# Design review: a minibinder against a KMT5A-like methyltransferase

This site asked a binder to pair with exposed strand backbone, cover hydrophobic side chains and accommodate several lysines and arginines, all on one surface. The target was the N-lysine methyltransferase KMT5A-A-like from Otomorpha, possibly a single domain of it. All structures and binding outcomes here were computed predictions, not measurements.

Target sequence: MLATGLLLAVIKEGWMSSSLMLLKGSVCYGRIYKGDFVVEYRGDLISSEENERRLRVYHDALKGFMFDFIWNGKFWSIDAARDDGSLGRLVNDEHISPNCKMKRIIVDGKPHLCLFALRDITSGEEITYNYGVADCPWRTKVSIFLNH

Starting 94-residue binder: MSLEEISRLSLEEKVELIVRRAKEIGEGGPEEVLRRLERARERVLRRRGVSPDDLEVIEINAEPAREGDEPGVTIVIDIERDMLAEFVRELLRE

Computed backbone of the complex, before any changes:
């Protein structure tokens, strides 16, 4: 489910409570506590140039799987168009009362987009977040890596 | 730079100024960067009459990270765009 480095970071930082693999589709089937890691938005990490190349050839239904963000002063995307069986790409947009927030986690020099719980989530609740830059034109995220 | 000059910059140019200034400050270590980013945040919020306890208006987080074999810290700033130019100005004054 998770890349090895991301799994180790999640465990080391204590972002998981007592339950792993709490989702069936995009629906919680256990208990997730506020601040817990929920799921990664997995896909290809691509430059803006590669994003443009892919969008020129993608069917419209696939374009919605592009998640754009800014990292170290440049635009990047996670392209989740290929169905790799991961659950993050199934999570729906919610603008009014999302229960999760997308955060950028840097592991081995690469950004990973991960959903974290904004509040306790109980069984039967659908996991949702506010889709980032594309669905929230009034906000900007800037990510900066500093050595040491 | 004046607020007017910064406001006319593209989104990418404003972001580049933040990154560049943060890396300049970063010669003093990531704790110094966080302290100055937080001061810039507080000045913007104070000018706008917004409580600094409202972390979502301008949210600054830092987490341990690695870039290749190099250990470090990643700082993420999540900010309302209508405050971006003011944040750039305040950070440049640090």
């Amino acid at each position: 489910m998770l890349a090895t480095g991301l799994l180790l970071a999640v465990i080391k930082e204590g972002w998981m409570s007592s339950s792993l693999m709490l989702l069936k589709g995009s629906v919680c089937y256990g208990r997730i506590y506020k601040g817990d890691f929920v799921v990664e938005y997995r896909g290809d990490l691509i430059s803006s140039e590669e994003n443009e190349r892919r969008l020129r050839v993608y069917h419209d239904a696939l374009k919605g799987f592009m998640f754009d963000f800014i990292w170290n002063g440049k635009f990047w995307s996670i392209d989740a168009a290929r169905d790799d069986g991961s659950l993050g790409r199934l999570v729906n947009d919610e603008h009014i009362s999302p229960n999760c927030k997308m955060k950028r986690i840097i592991v081995d020099g690469k950004p990973h987009l991960c959903l974290f719980a904004l509040r306790d989530i109980t069984s039967g609740e659908e996991i949702t977040y506010n889709y980032g830059v594309a669905d929230c034109p009034w906000r900007t995220k800037v990510s900066i890596f500093l050595n040491h | 730079m004046s607020l007017e000059e910064i406001s006319r910059l593209s989104l990418e140019e404003k972001v580049e100024l933040i990154v560049r200034r943060a890396k300049e400050i970063g010669e003093g270590g990531p704790e110094e960067v966080l302290r100055r980013l937080e001061r810039a945040r507080e000045r913007v919020l104070r000018r706008r009459g917004v409580s600094p306890d409202d972390l979502e208006v301008i949210e600054i987080n830092a987490e341990p990270a690695r870039e290749g074999d190099e250990p470090g810290v990643t700082i993420v700033i999540d900010i309302e765009r209508d405050m971006l130019a003011e944040f750039v100005r305040e950070l440049l004054r640090e």

The starting binder, the first lead, paired its second strand with target T140 to L146 and laid its second helix against target I70, F75 and V142. Each mutant was made from the current lead and compared with it. Swapped residues always belong to the binder.

## The helices and loops around target R139, T140 and F145

The first mutant was L11→E/E70→S. L11 had rested on target T140, and E70 had grazed target F145 and N147. The mutant underperformed in silico and was dropped. It could not be placed reliably on the target, so no contacts explained the result, though a charge at a hydrophobic position may have been costly.

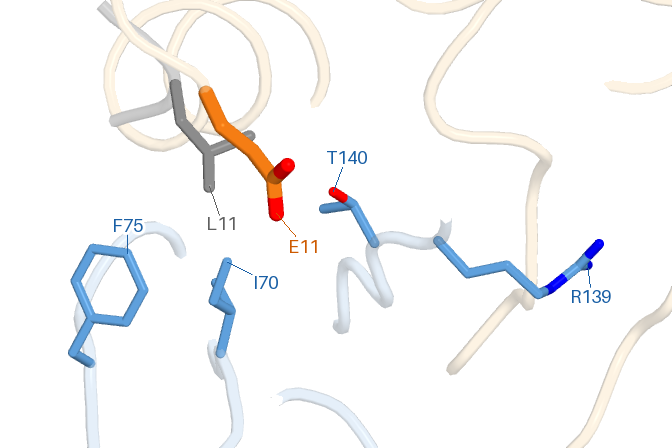
L11→E overlaid on the earlier pose near target I70, F75 and T140, with the old side chain gray, the new orange and target residues blue. These views use one predicted model apiece and draw its polar contacts as dashes; the text follows the consensus of the predictions, so the two can differ.

In E56→Q/L84→F, loop residue E56 had made a backbone hydrogen bond to target R139, while L84, in the fourth helix, had scarcely reached target T140. Predicted affinity was higher, and this became the current lead. In a shifted pose, Q56 kept its bond, packed against target M102 and hydrogen-bonded to the backbone of target M102 and N130. F84 covered target T140 and V142. An amide can donate hydrogen bonds that a carboxylate cannot, and a ring offers more surface, so either swap could have helped.

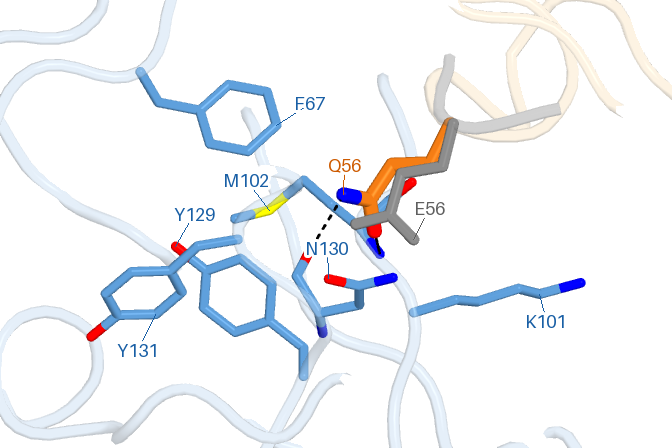
E56→Q near target K101, M102 and N130.

E38→S/F84→I replaced that ring along with third-helix E38, which had lain against target I70 and bonded to the backbone of target G73. This pair was predicted to bind worse and was set aside. Both smaller residues made only glancing contact, suggesting insufficient reach, and binder Q56 lost its hold on target M102.

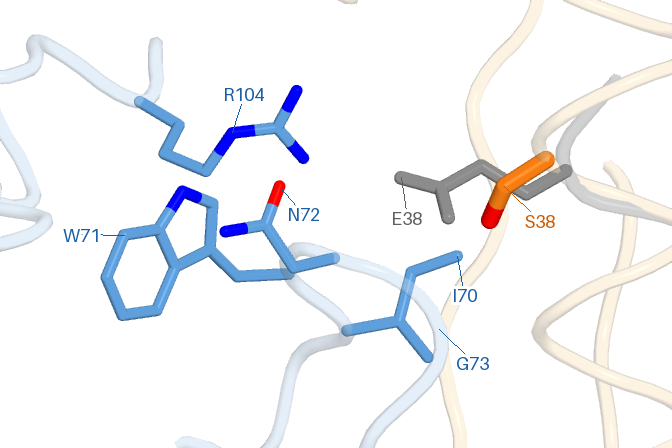
E38→S near target I70, N72 and G73.

Before I58→L/E70→R, first-strand I58 had brushed target R139 and loop residue E70 had packed against target F145. Predicted affinity fell sharply, leaving the lead unchanged. L58 had no lasting contact, and R70 only skimmed target F145 and N147. Lost loop packing or a less strand-favoring residue may have contributed.

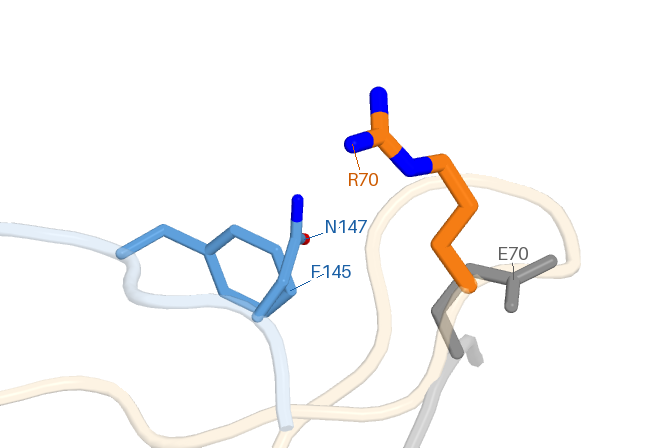
E70→R beside target F145 and N147.

## The target's I70 face and the binder's loops

L34→I/N61→Y altered a third-helix leucine that had sat on target I70 and F75, and a first-strand asparagine that had lightly touched target D68, F69 and F75. The mutant was predicted to bind far better and became the current lead, retaining Q56 and F84. I34 added target G73 and K74 to its contacts, and Y61 lay against target D68. Binder I60 gained a backbone pairing with target I70. A closer fit along this face probably helped, though the two swaps were never separated.

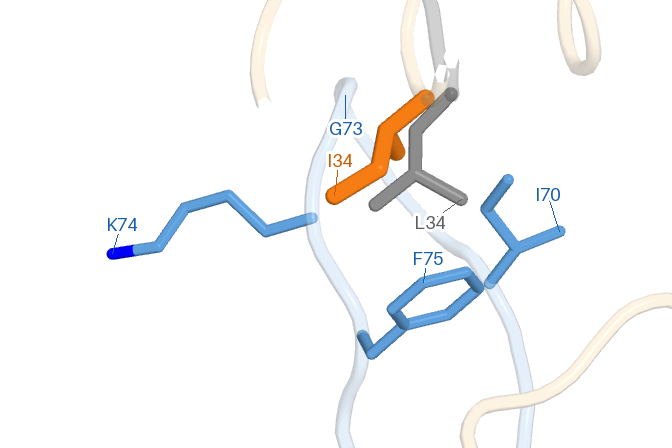
L34→I among target I70, G73, K74 and F75.

Next came L55→N/V57→I. Binder L55 had nestled against target F69, K103 and R104 and paired with the backbone of target M102, while V57 had made a backbone bond to target R139. The mutant greatly underperformed in silico. N55 merely grazed target R104, and I57 target R139. A polar side chain may have been unable to seat the loop.

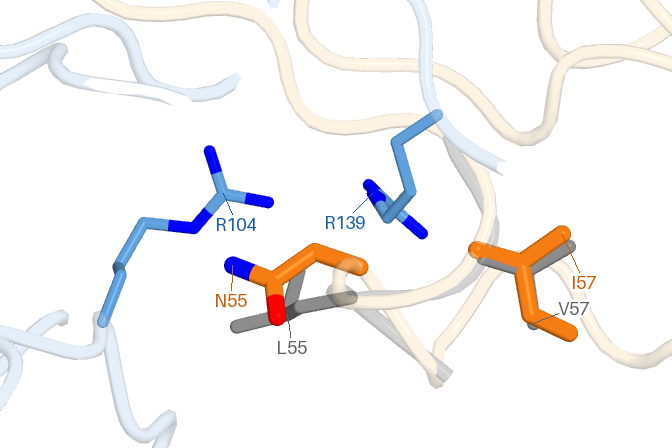
L55→N/V57→I with target R104 and R139.

P64→E/P71→E exchanged two loop prolines, which had touched target L55 and H148 respectively. Predicted affinity was much lower. E64 had no stable partner, and E71 kept the backbone bond to target H148 without the packing. The prolines plausibly supplied both nonpolar surface and stiffness.

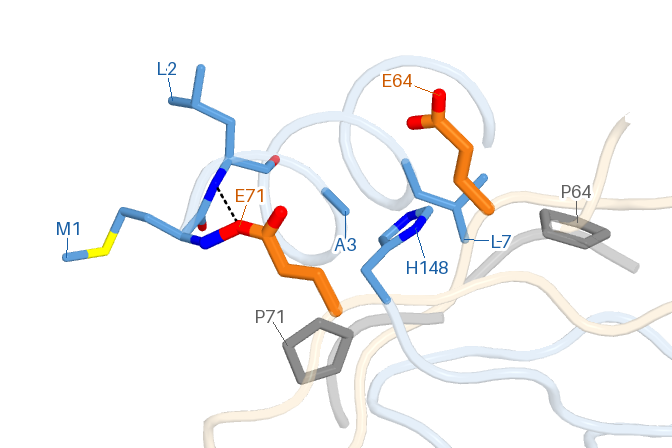
P64→E/P71→E with target M1, L2, L7 and H148.

In E38→S/E80→M, E38 had by now bonded to the backbone of target N72 and G73, and second-strand E80 had skimmed target W138 and R139. The swaps were predicted to destabilize the complex strongly. M80 packed against both neighbors and S38 still met target I70, but the glutamate's hydrogen bonds were gone. The added packing apparently could not compensate.

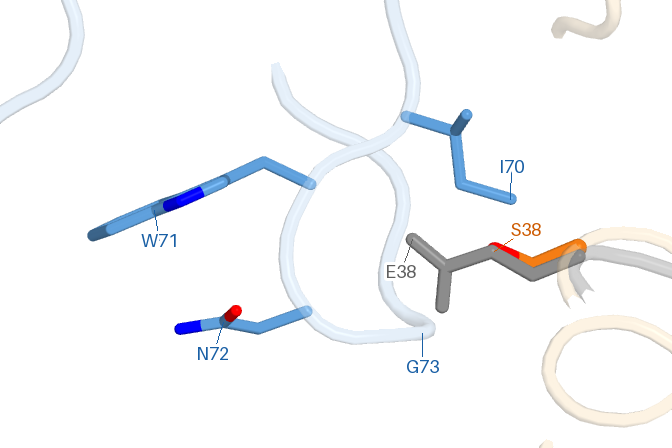
E38→S beside target I70, W71, N72 and G73.

D53→E/T74→K changed a loop aspartate that had held target R104 through a backbone bond, packing and a salt bridge, and a strand threonine in faint contact with target S143 to F145. Modelled binding was far worse. The pose moved, E53 lost its contacts and K74 sat near target R104. Charge repulsion or an overlong acid could have been responsible.

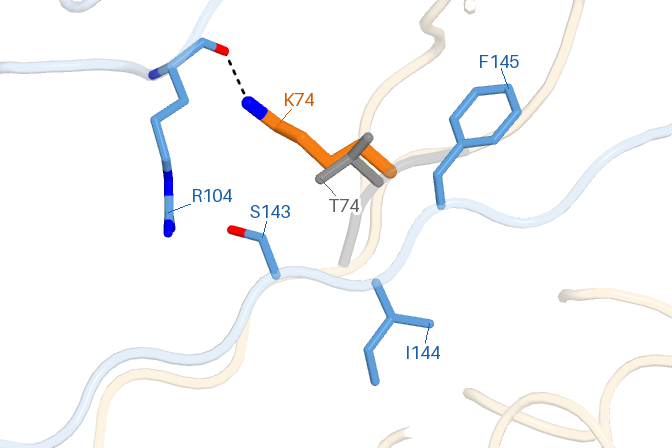
T74→K with target R104, S143, I144 and F145.

## The target's N72–G73 turn and F145 strand

E38→R/E80→G revisited the glutamate bonded to the target turn and the one just touching target W138 and R139. It underperformed the current lead by a wide margin in silico. Both new residues made marginal contact, and binder I34 left target I70, G73 and K74. Arginine probably could not replace the carboxylate as a hydrogen-bond acceptor.

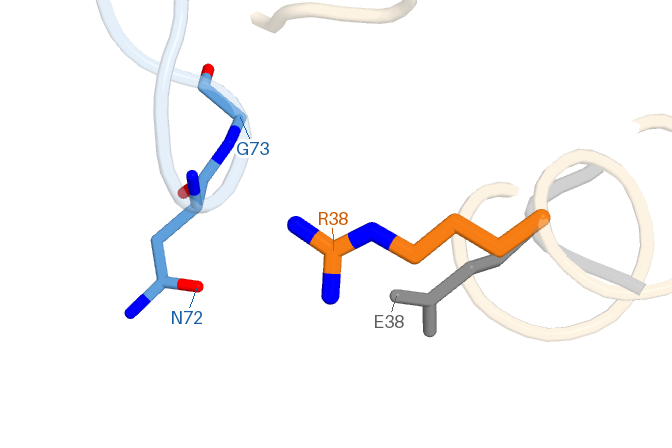
E38→R near target N72 and G73.

I34→V/E38→L swapped two third-helix residues that had together covered target I70 and N72 to F75. Predicted affinity dropped steeply. Neither replacement held a contact, and the binder shifted, returning its second helix to target I70, N72 and F75. This suggested that the original pair had helped set the lead's orientation.

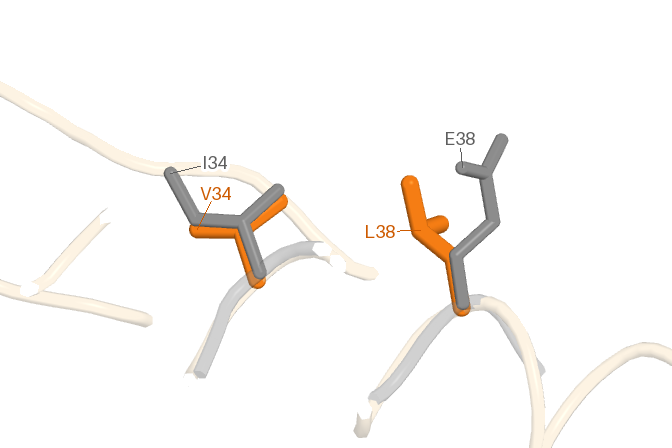
I34→V/E38→L, with the old binder overlaid on the new pose.

For E63→D/E70→Q, the old loop residues had grazed target E52 and rested on target F145, respectively. The mutant was predicted to bind much worse. D63 made no persistent contact, while Q70 kept its packing and added a hydrogen bond to target N147. These local changes explained little, although binder I60 also lost its backbone pairing with target I70.

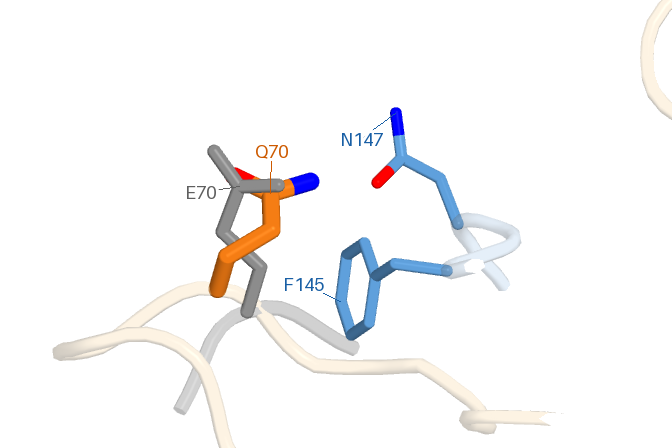
E70→Q beside target F145 and N147.

## The target's K101–R104 strand and W138 loop

E38→M/L55→F replaced the glutamate at the target turn and the leucine lying on target F69, K103 and R104. The complex was predicted to be much less stable. The pose changed, and neither new residue stayed in contact. Methionine lacks the carboxylate, and phenylalanine may have been too bulky.

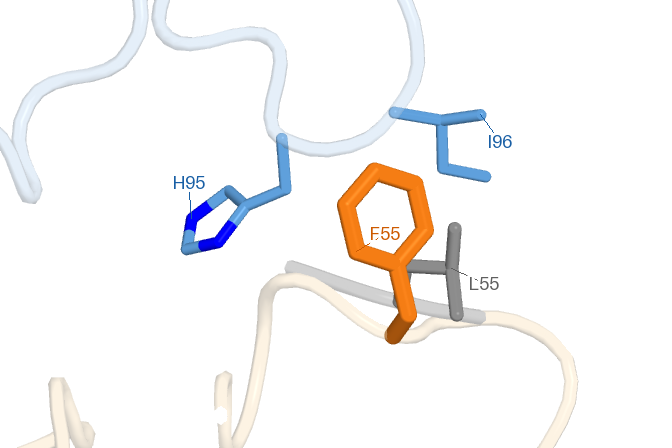
L55→F with target H95 and I96.

In D53→H/Q56→R, D53 had formed the salt bridge to target R104, and Q56 had bonded to target M102, N130 and R139. Computed affinity was far lower. The binder moved, H53 disengaged and R56 retained only the backbone bond to target R139. A more positive loop probably suited this basic surface poorly.

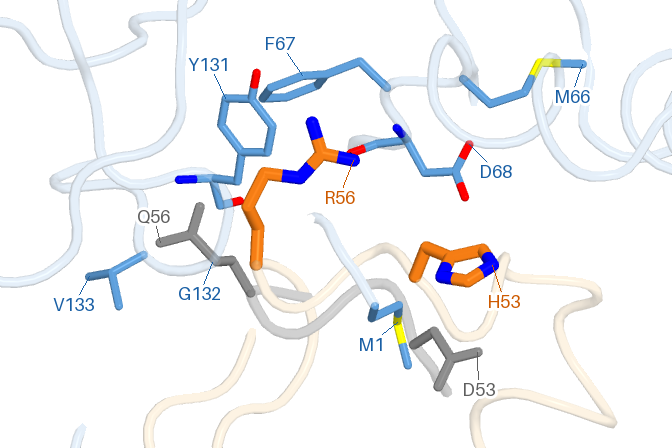
D53→H/Q56→R with target F67, D68, Y131 and G132.

D54→Y/T74→S removed an aspartate salt-bridged to target K101 and trimmed the threonine that had brushed target S143 to F145. This mutant underperformed heavily in silico. S74 gained a hydrogen bond to target S143, but Y54 found no steady partner. The lost charge pair may have outweighed the gain.

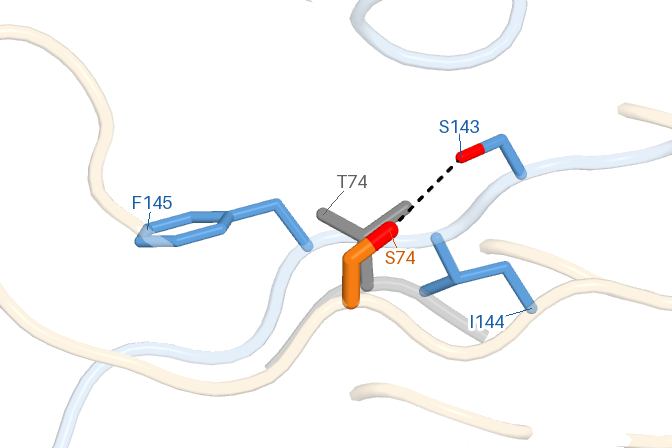
T74→S beside target S143, I144 and F145.

P64→F/R81→Q changed the proline on target L55 and a fourth-helix arginine that had bonded to the backbone of target P137 to R139. Binding was predicted to be far weaker. Q81 preserved the arginine's contacts, while F64 moved onto target S48 and E52, and binder A65 lost its bond to target E52. A rearranged loop or the missing charge could have mattered.

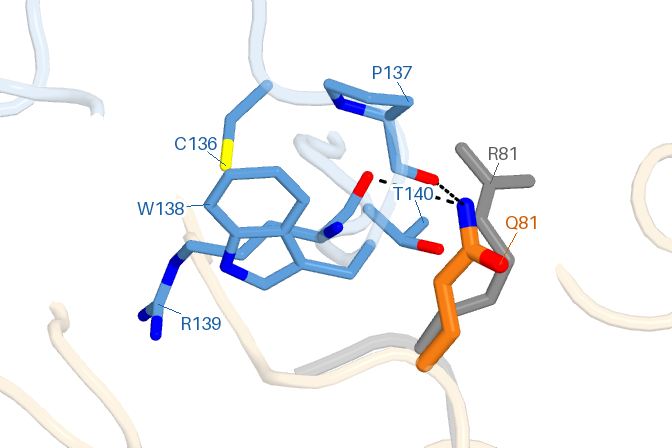
R81→Q with target P137, W138 and R139.

## The interface as a whole

The best design carried L34→I/E56→Q/N61→Y/L84→F. It was predicted to bind far better than the start, with a confidently modelled interface.

Final sequence: MSLEEISRLSLEEKVELIVRRAKEIGEGGPEEVIRRLERARERVLRRRGVSPDDLQVIEIYAEPAREGDEPGVTIVIDIERDMFAEFVRELLRE

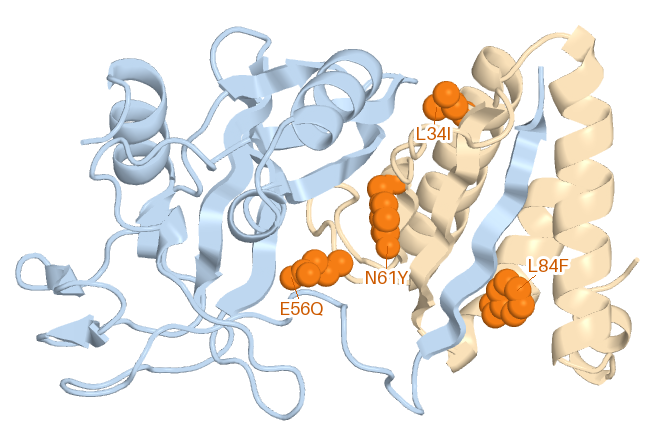
The final complex, with the target pale blue, the binder pale orange and side chains changed from the start as orange spheres.

The predictions favored a binder that paired its second strand with target T140 to L146 and its I60 backbone with target I70. Around those strands, they favored branched hydrophobic I34 on target I70 and F75, and the carboxylate of binder E38 at the target turn. Aromatic binder residues Y61 and F84 covered target D68 and the T140/V142 patch.

Along target K101 to R104, the preferred binder loop offered short acids at 53 and 54, leucine at 55 and an amide at 56. The best design also kept its own P64, P71, E70 and R81.

The predictions disfavored mutants that replaced binder E38, made the 53–56 loop more positive, put a polar or aromatic residue at binder position 55, or removed the loop prolines. An extra peripheral hydrogen bond did not make up for losses elsewhere. Because every mutant carried two swaps, each single-position preference remains an inference.